The site on this bacterial GntR-family transcriptional regulator poses a mixed chemical problem. Nonpolar side chains lie among acidic ones, and much of the surface is loop, where backbone polar groups can be exposed. A binder has to cover the nonpolar parts while compensating any polar group it takes out of water. Here the binder is a 63-residue miniprotein that presents two helices to the site. All structures and binding effects described below are computed, and none is measured.

Target sequence: MDNLQPAPILHVDLDDPVPAYRQIANQIRALLVAGSFRPDDRLPTVRQLAMDLGVHHNTVAEAYRILAGEGWIESRRRHGVTVLRRSAPRATEESRLAFSSRLRELVAEAVANGLSLEEIAGELGAQARRITE

Starting binder sequence: MLSEAARRELRALRFSLENVLAIRARLERKGRRGEDSPEQREQLGRIRERIKEVIAEIREIEQ

This is the structural model for those sequences.
């Protein structure tokens, strides 16, 4: 595990309470944040990704619309979906509090599942380093 | 020598290839466990054909 680079893998779990379009959006966003794509890189078309994942095209279209609204990608006629150079917005107090609240819940769940505080801290550091350019 | 446009197209194709290879692996594991649906078996067939298509497109550009 530690010597493997993360692959750009998309997976939809239809049994997950998170809707499929949200799963797709979240996974692509994580890849974008991690620098797995360069500006001007292309993602598969809505149609092609939907066929590959075995989901309705509206599911992929909704995921792409979310990412476009966040400034990660844009749709171009006859050229598909292009990754944009994105400027990060400044954090707000509200966004900091929301992040802290979700992180607290995640850490509590990890402890309940037997992860040590050392393992949790290490994973957080690894994820942050993955984002550095 | 490949142009920048061709290099960009290859990156897109390689992303697709990595993704469909992972999807194939997941569907094959599900099939071995007896947990796949008829729809997922059809998806696996399409994925296998898609892999051949992506590999052929990569070879056309690199030729």
């Amino acid at each position: 595990m530690d010597n493997l680079q993360p692959a750009p893998i998309l997976h939809v779990d239809l049994d997950d309470p998170v809707p499929a379009y949200r799963q797709i959006a979240n996974q692509i966003r994580a890849l974008l944040v991690a620098g797995s794509f360069r500006p001007d890189d292309r993602l598969p078309t809505v149609r092609q990704l939907a066929m590959d994942l075995g989901v309705h095209h509206n599911t992929v279209a909704e995921a792409y619309r979310i990412l476009a609204g966040e400034g990660w990608i844009e749709s171009r006629r006859r050229h598909g979906v292009t990754v944009l150079r994105r400027s990060a917005p400044r954090a707000t107090e509200e966004s900091r509090l929301a992040f802290s609240s979700r992180l607290r819940e995640l850490v509590a769940e990890a402890v309940a599942n037997g992860l040590s505080l050392e393992e949790i801290a290490g994973e957080l550091g690894a994820q942050a380093r993955r984002i550095t350019e | 020598m490949l142009s920048e446009a061709a290099r960009r197209e290859l990156r897109a194709l390689r992303f697709s290839l990595e993704n469909v290879l992972a999807i194939r692996a997941r569907l094959e594991r599900k099939g071995r466990r007896g947990e796949d649906s008829p729809e997922q078996r059809e998806q696996l067939g399409r994925i296998r054909e898609r892999i051949k298509e992506v590999i052929a497109e990569i070879r056309e550009i690199e030729q």

In the starting model, the binder's first helix runs from the target's D40 and D41, past a nonpolar patch around P8, F37 and P44, to its N-terminal loop and D52. The second helix approaches the target's D52 as well. Each round modifies the best design so far, and every substitution is in the binder.

## Round 1

With R8→I, R11→S and R50→L applied, binding is predicted to be greatly reduced. In the starting design, R8 rests against the target's D40, while R11 and R50 form salt bridges with its D41 and D52. The variant has no reliable placement on the target. Removing three positive charges from an acidic surface is a plausible cause, but their shares cannot be separated.

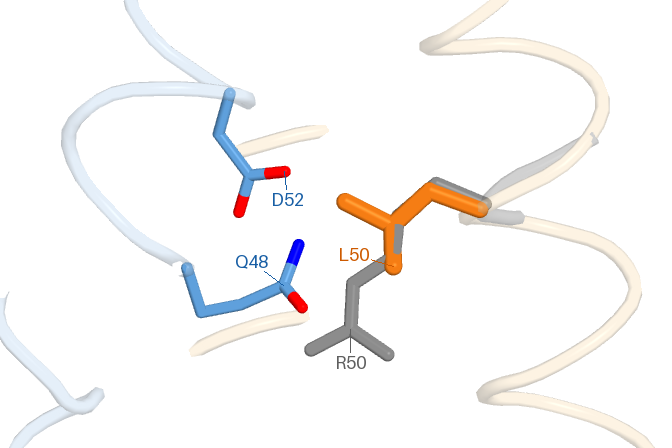
R50→L laid onto the earlier pose, with the old side chain gray, the new one orange and the target's Q48 and D52 blue. These views use one predicted model apiece and draw its polar contacts as dashes; the text follows the consensus of the predictions, so the two can differ.

## Round 2

For F15→Y, S16→R and R50→M, the computed verdict is a severely impaired binder. No convincing complex emerges. The changes add a hydroxyl where F15 meets the target's P8, F37 and P44, enlarge a serine that grazes its P44, and remove the salt bridge to its D52. Any of these could be responsible.

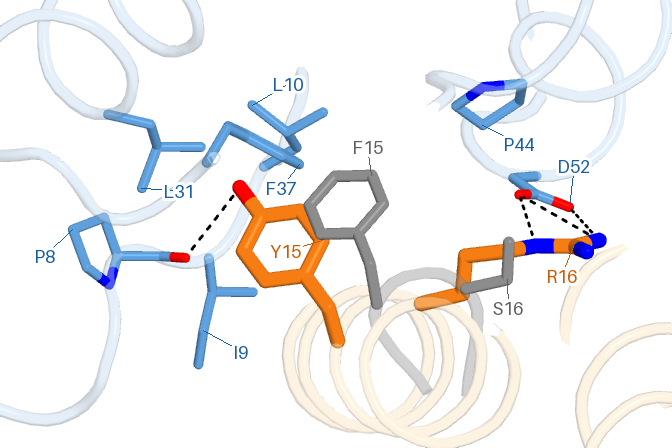
F15→Y and S16→R near the target's P8, F37, P44 and D52.

## Round 3

E18→A is likely a setback, according to the prediction. The glutamate in the first helix lies against the target's P8, whereas alanine only brushes P8 and I9. Other contacts shift too: the binder's S16 gains a hydrogen bond to the target's D52, but its I23 loses contact with that residue. In this setting, the lost packing may outweigh the gains.

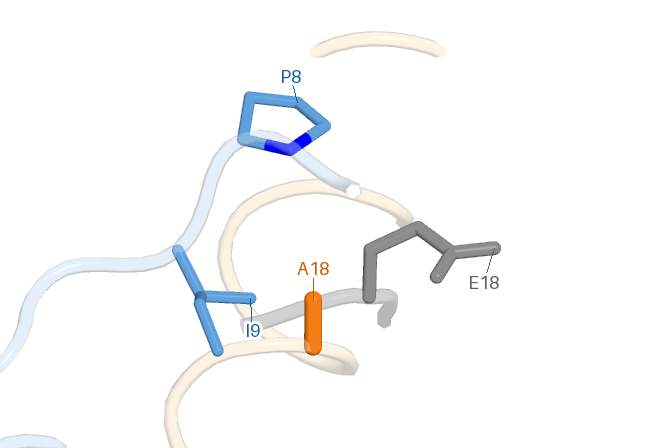
E18→A beside the target's P8 and I9.

## Round 4

The combination of N19→T, L21→R and I23→T is modelled as better than the starting design. T19 preserves the asparagine's hydrogen bond to the backbone of the target's L10 and extends its packing to D52 and L53. Where I23 simply leaned on the target's D52, T23 hydrogen-bonds to that residue's backbone and touches L53. Position 21 has no persistent target contact in either form.

Threonine carries a hydroxyl and a methyl on one short branch, which may suit backbone groups bordered by leucines. No substitution is tested alone, and all three are carried forward.

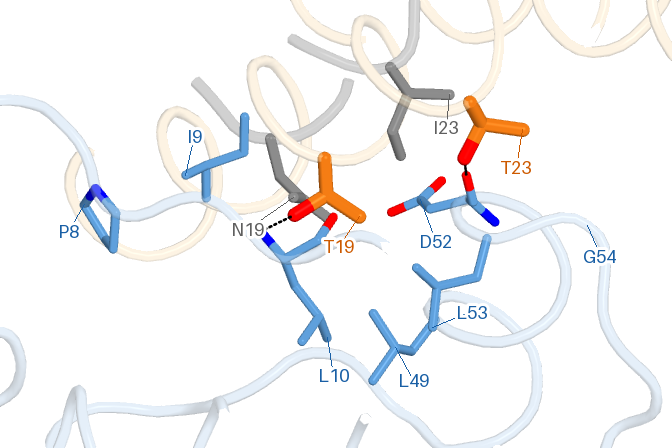
N19→T and I23→T among the target's L10, D52 and L53.

## Round 5

Next to the best design so far, the variant with R8→L and S16→D is expected to bind far worse. By now the binder's R8 touches the target's D41, and its S16 hydrogen-bonds to D52. One change removes a positive charge near a carboxylate, and the other places a negative charge beside one. Either could explain why the model finds no dependable pose.

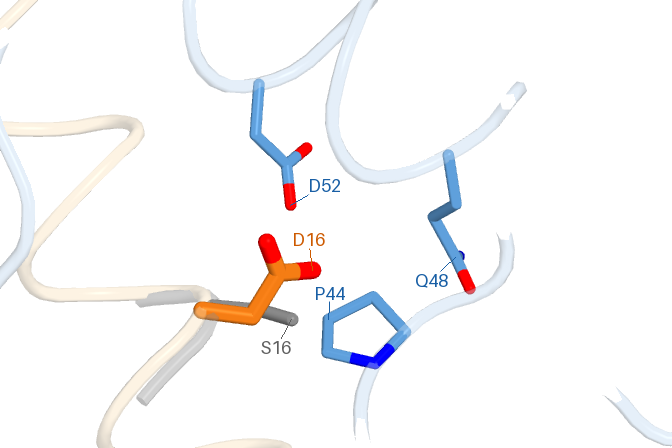
S16→D laid onto the earlier pose near the target's P44, Q48 and D52.

## Round 6

With V20→D, predicted binding comes out much weaker. The valine in the first helix sits against the target's D52, and the variant cannot be placed with confidence. This single change suggests that the position rejects an acid, probably because two adjacent carboxylates repel each other and are costly to shield from water.

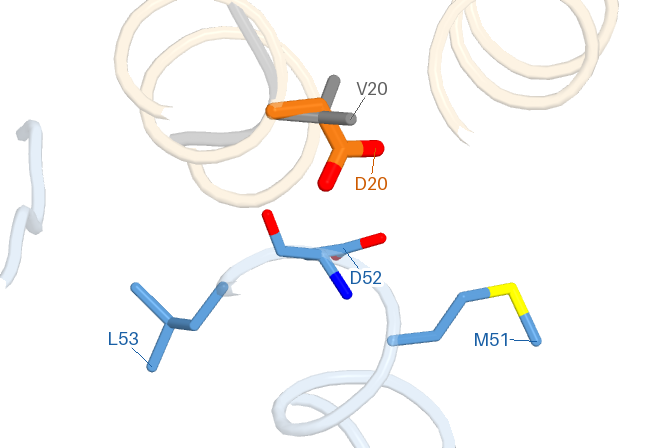
V20→D laid onto the earlier pose beside the target's M51, D52 and L53.

## Round 7

Once A12→H, F15→I and R50→P are applied, modelled binding is sharply reduced. No credible pose remains. Histidine adds bulk where A12 skims the target's R42, and isoleucine reshapes the side chain covering its P8, L10, F37 and P44. Proline removes the salt bridge to the target's D52 and may distort the binder's second helix. The effects are confounded.

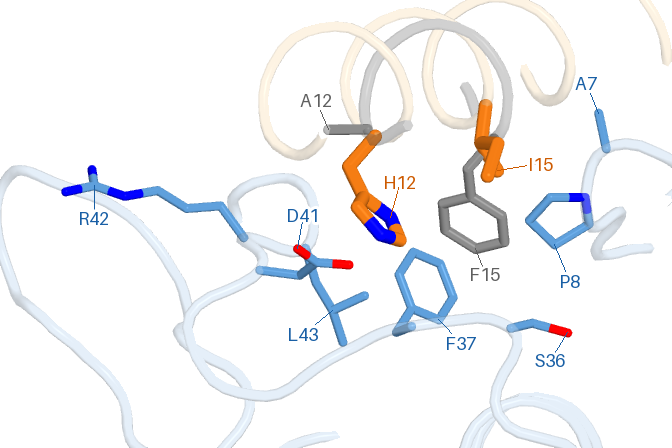
F15→I and A12→H laid onto the earlier pose near the target's P8, F37 and R42.

## Round 8

The predicted verdict on F15→L is an equivalent binder. Leucine retains the phenylalanine's contacts with the target's P8, L10, F37 and P44, and adds I9. The patch therefore seems to accept a suitably shaped nonpolar side chain without requiring an aromatic ring. With no clear gain, F15 stays.

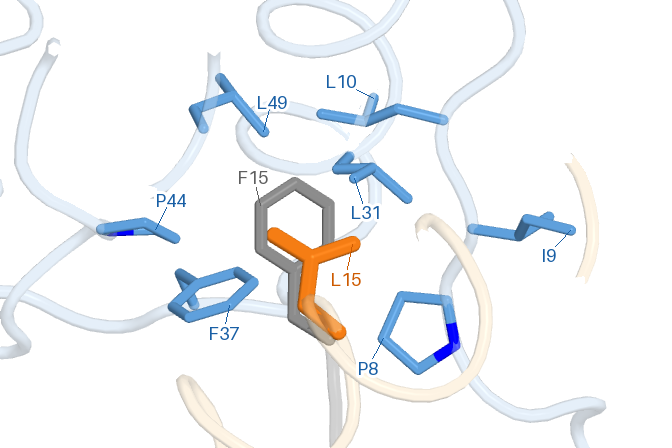
F15→L against the target's P8, I9, L10, F37 and P44.

## Round 9

F15→P is predicted to be a major setback. The model no longer settles on a binding arrangement. Proline is too short to reach across the target's nonpolar patch as phenylalanine and leucine do, and it lacks the amide hydrogen that a mid-helix residue normally donates. Lost packing and a disturbed helix may both contribute.

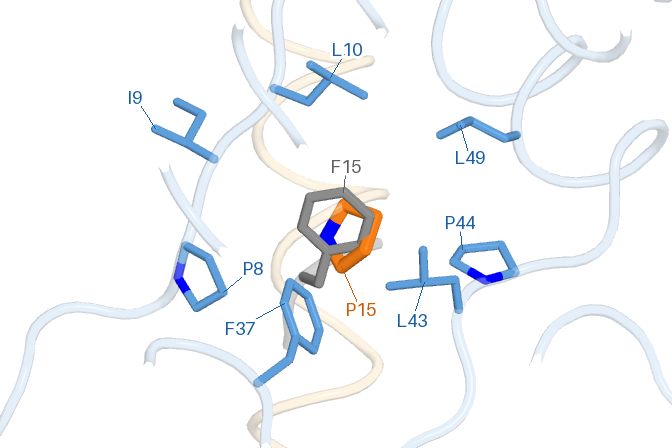
F15→P laid onto the earlier pose near the target's P8, L10, F37 and P44.

## Round 10

Pairing F15→Y with S16→N gives a far worse computed result than the best design so far. The binder's position becomes uncertain. Tyrosine brings a polar tip to the target's patch around F37, while asparagine alters the reach of the side chain that hydrogen-bonds to its D52. The pair does not reveal which matters more.

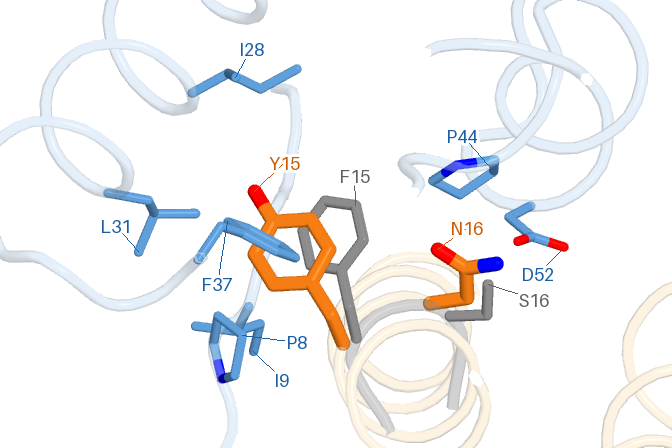
F15→Y and S16→N laid onto the earlier pose near the target's P8, F37, P44 and D52.

## Round 11

Beside the best design so far, the variant carrying R8→Q and F15→Y is predicted to bind far less well. Again there is no trustworthy pose. Glutamine removes the charge beside the target's D41, and tyrosine recurs, this time with the binder's S16 intact. A hydroxyl buried without a partner would be costly, although that remains an inference.

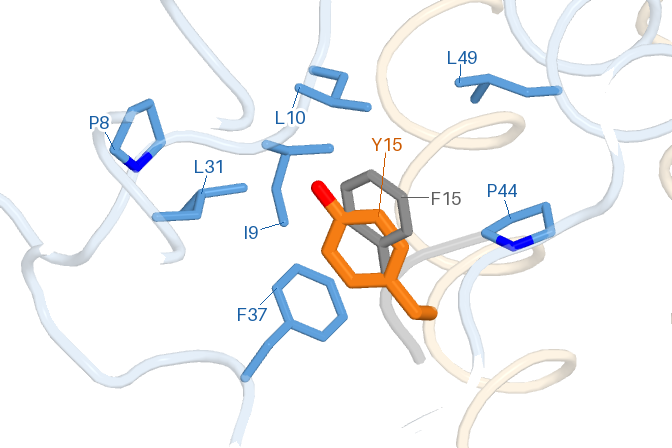
F15→Y among the target's P8, L10, L31, F37 and P44.

## Round 12

With R8→L, R14→K and R50→K, computed binding comes out far weaker. No well-defined complex is found. The binder's R14 only grazes the target's A7 and P8, while R50 pairs with its D52. Lysine preserves both charges but has less reach and fewer hydrogen-bond donors than arginine. The loss of R8 next to the target's D41 offers a competing explanation.

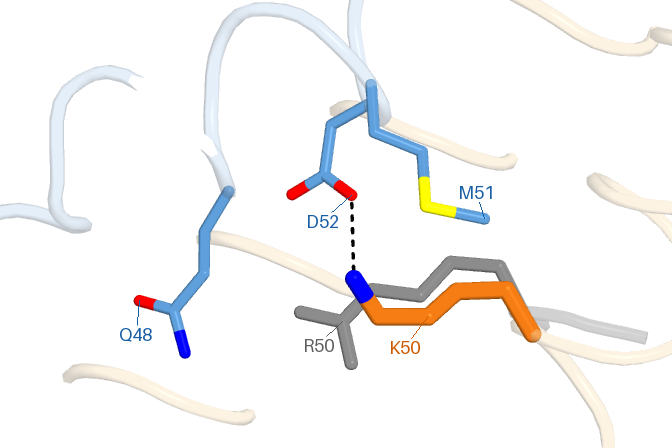
R50→K near the target's Q48, M51 and D52.

## Round 13

Under R8→K and F15→Y, binding is presumably much reduced, as the model has it. Keeping a positive charge near the target's D41 is not enough to retain a reliable pose. All four variants containing Y15 have fared badly, which casts suspicion on tyrosine at the nonpolar patch, but each carries another change.

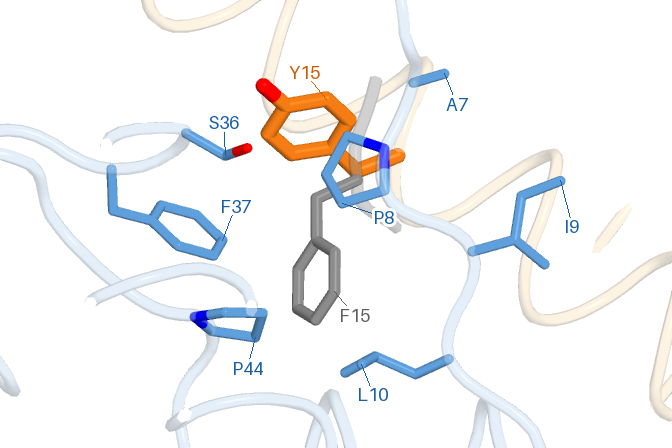
F15→Y near the target's P8, L10, F37 and P44.

## Round 14

For R8→E, V20→L and Q43→R, the modelled verdict is a greatly impaired binder. Its placement is unresolved. Glutamate reverses the charge facing the target's D41, leucine adds bulk against its D52, and arginine replaces a second-helix glutamine that hydrogen-bonds to the backbone of its G54. Repulsion and crowding are both possible.

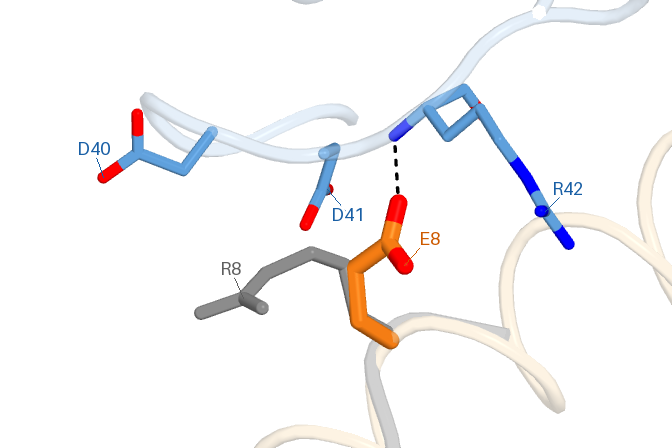
R8→E beside the target's D40, D41 and R42.

## Round 15

R50→M alone is a large predicted setback. The arginine touches the target's Q48 and forms a salt bridge with D52, whereas methionine lies against M51 and D52 with no charge to offer. Nonpolar contact apparently cannot replace the ion pair. This loss may also have contributed in rounds 1, 2 and 7.

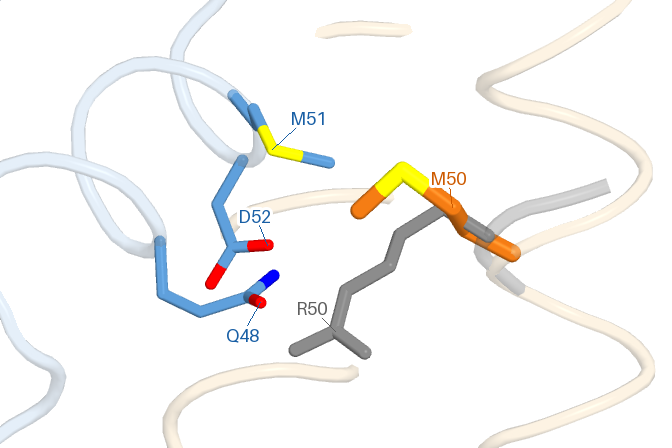
R50→M among the target's Q48, M51 and D52.

## Round 16

E18→A, now made alongside the substitutions of round 4, is computed to be better than the best design so far. It is carried forward. Here the glutamate rests on the target's I9, and alanine keeps that contact, whereas in round 3 it gave up close packing on P8. The binder's R26 also gains a hydrogen bond to the backbone of the target's V12. Alanine favors helices and removes a charge beside a nonpolar residue, advantages that may count only when the packing survives.

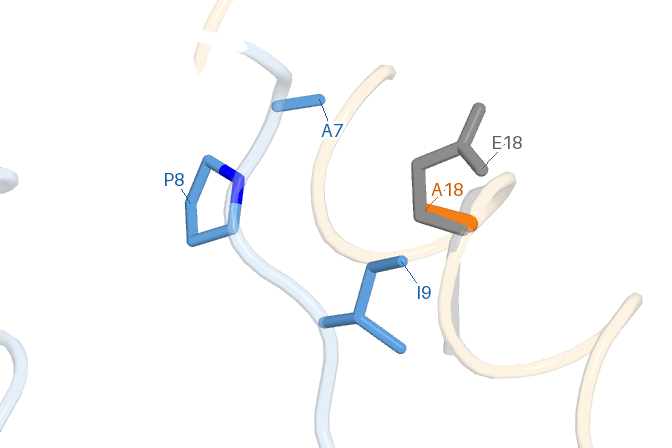
E18→A beside the target's A7, P8 and I9.

## Round 17

Compared with the best design so far, the variant with R11→A, T19→F and V20→L is expected to bind much worse. It yields no convincing pose. Alanine forfeits the salt bridge to the target's D41, phenylalanine cannot supply the threonine's hydrogen bond to the backbone of its L10, and leucine may crowd its D52. None can be singled out.

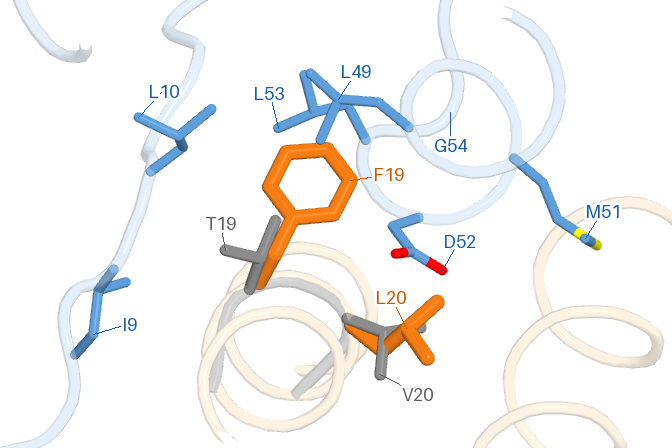
T19→F and V20→L laid onto the earlier pose near the target's L10, D52 and L53.

## Round 18

With E4→Q and Q43→L, predicted binding comes out stronger, and both are retained. The binder's E4 only brushes the target's R38, and glutamine makes no lasting contact there. At binder position 43, a hydrogen bond to the backbone of the target's G54 gives way to leucine packing on that glycine, which has no side chain to obstruct a close approach. The binder's R8 also regains contact with the target's D40. The contacts do not establish which substitution supplies the gain.

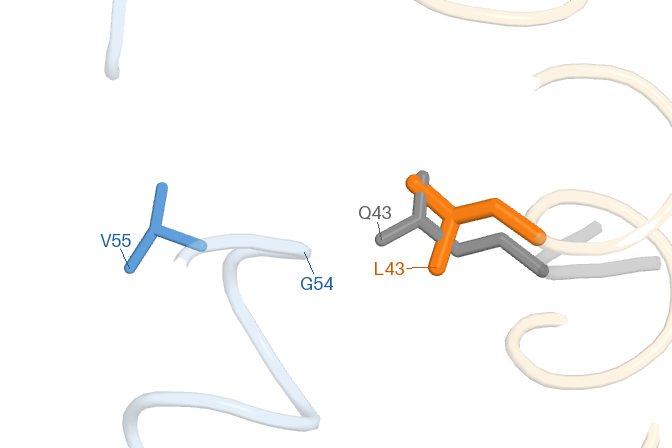
Q43→L beside the target's G54 and V55.

## Round 19

With R11→V applied, binding is predicted to be maintained. The salt bridge to the target's D41 is replaced by packing against F37 and D41. The binder's A12 also gains contact with the target's L43 and P44, and its F15 with L31, while its T19 loses contact with D52. New packing may offset the lost ion pair, which is evidently dispensable here. Without a clear gain, R11 stays.

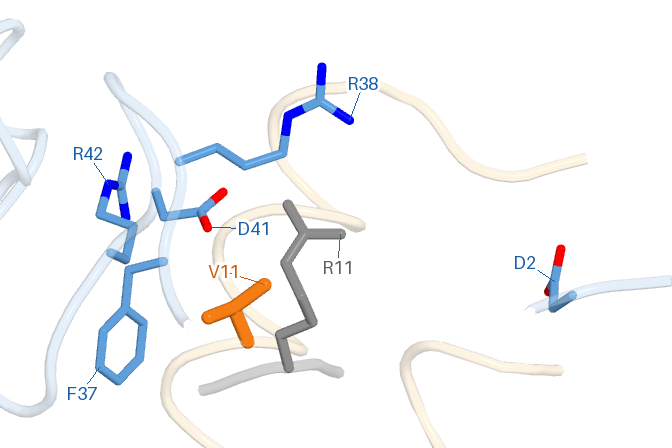
R11→V near the target's F37, R38 and D41.

## What the target asks of a binder

The best design overall is that of round 18, carrying E4→Q, E18→A, N19→T, L21→R, I23→T and Q43→L. It is predicted to bind far better than the starting design, with a confidently modelled interface.

Final binder sequence: MLSQAARRELRALRFSLATVRATRARLERKGRRGEDSPEQRELLGRIRERIKEVIAEIREIEQ

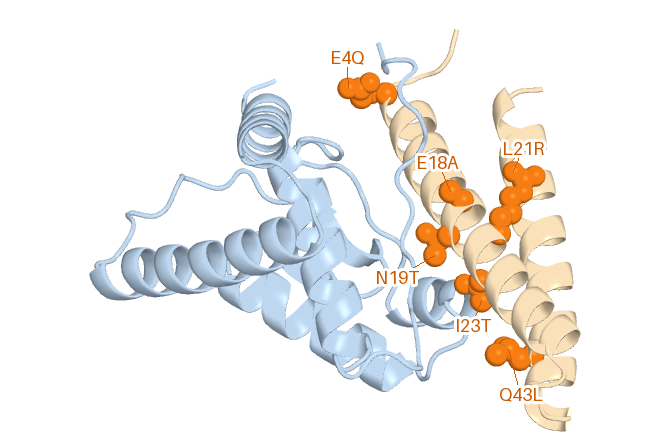
The final complex, with the target pale blue, the binder pale orange and the side chains that differ from the start shown as orange spheres.

The predictions favor a sizeable nonpolar side chain at binder position 15, either phenylalanine or leucine, covering the target's P8, I9, L10, F37 and P44. They also favor surrounding the target's D52 with complementary groups: the binder's R50 for a salt bridge, S16 for a hydrogen bond and V20 for uncharged packing. Of these three, positions 50 and 20 are supported by single substitutions.

Along the target's backbone, the favored design uses threonines at binder positions 19 and 23 to bond to L10 and D52, and R26 to reach V12 and L53. Its L43 rests on the target's G54. Alanine suits binder position 18 in this setting, though not in the starting design. At the other end of the interface, binder position 11 accepts arginine or valine, and R8 beside the target's D40 is prudently kept, although it is never varied alone.

The predictions argue most directly against proline at binder position 15, aspartate at 20 and methionine in place of R50. Tyrosine at 15 and larger side chains at 19 and 20 also warrant caution, but the evidence against them comes only from combined substitutions.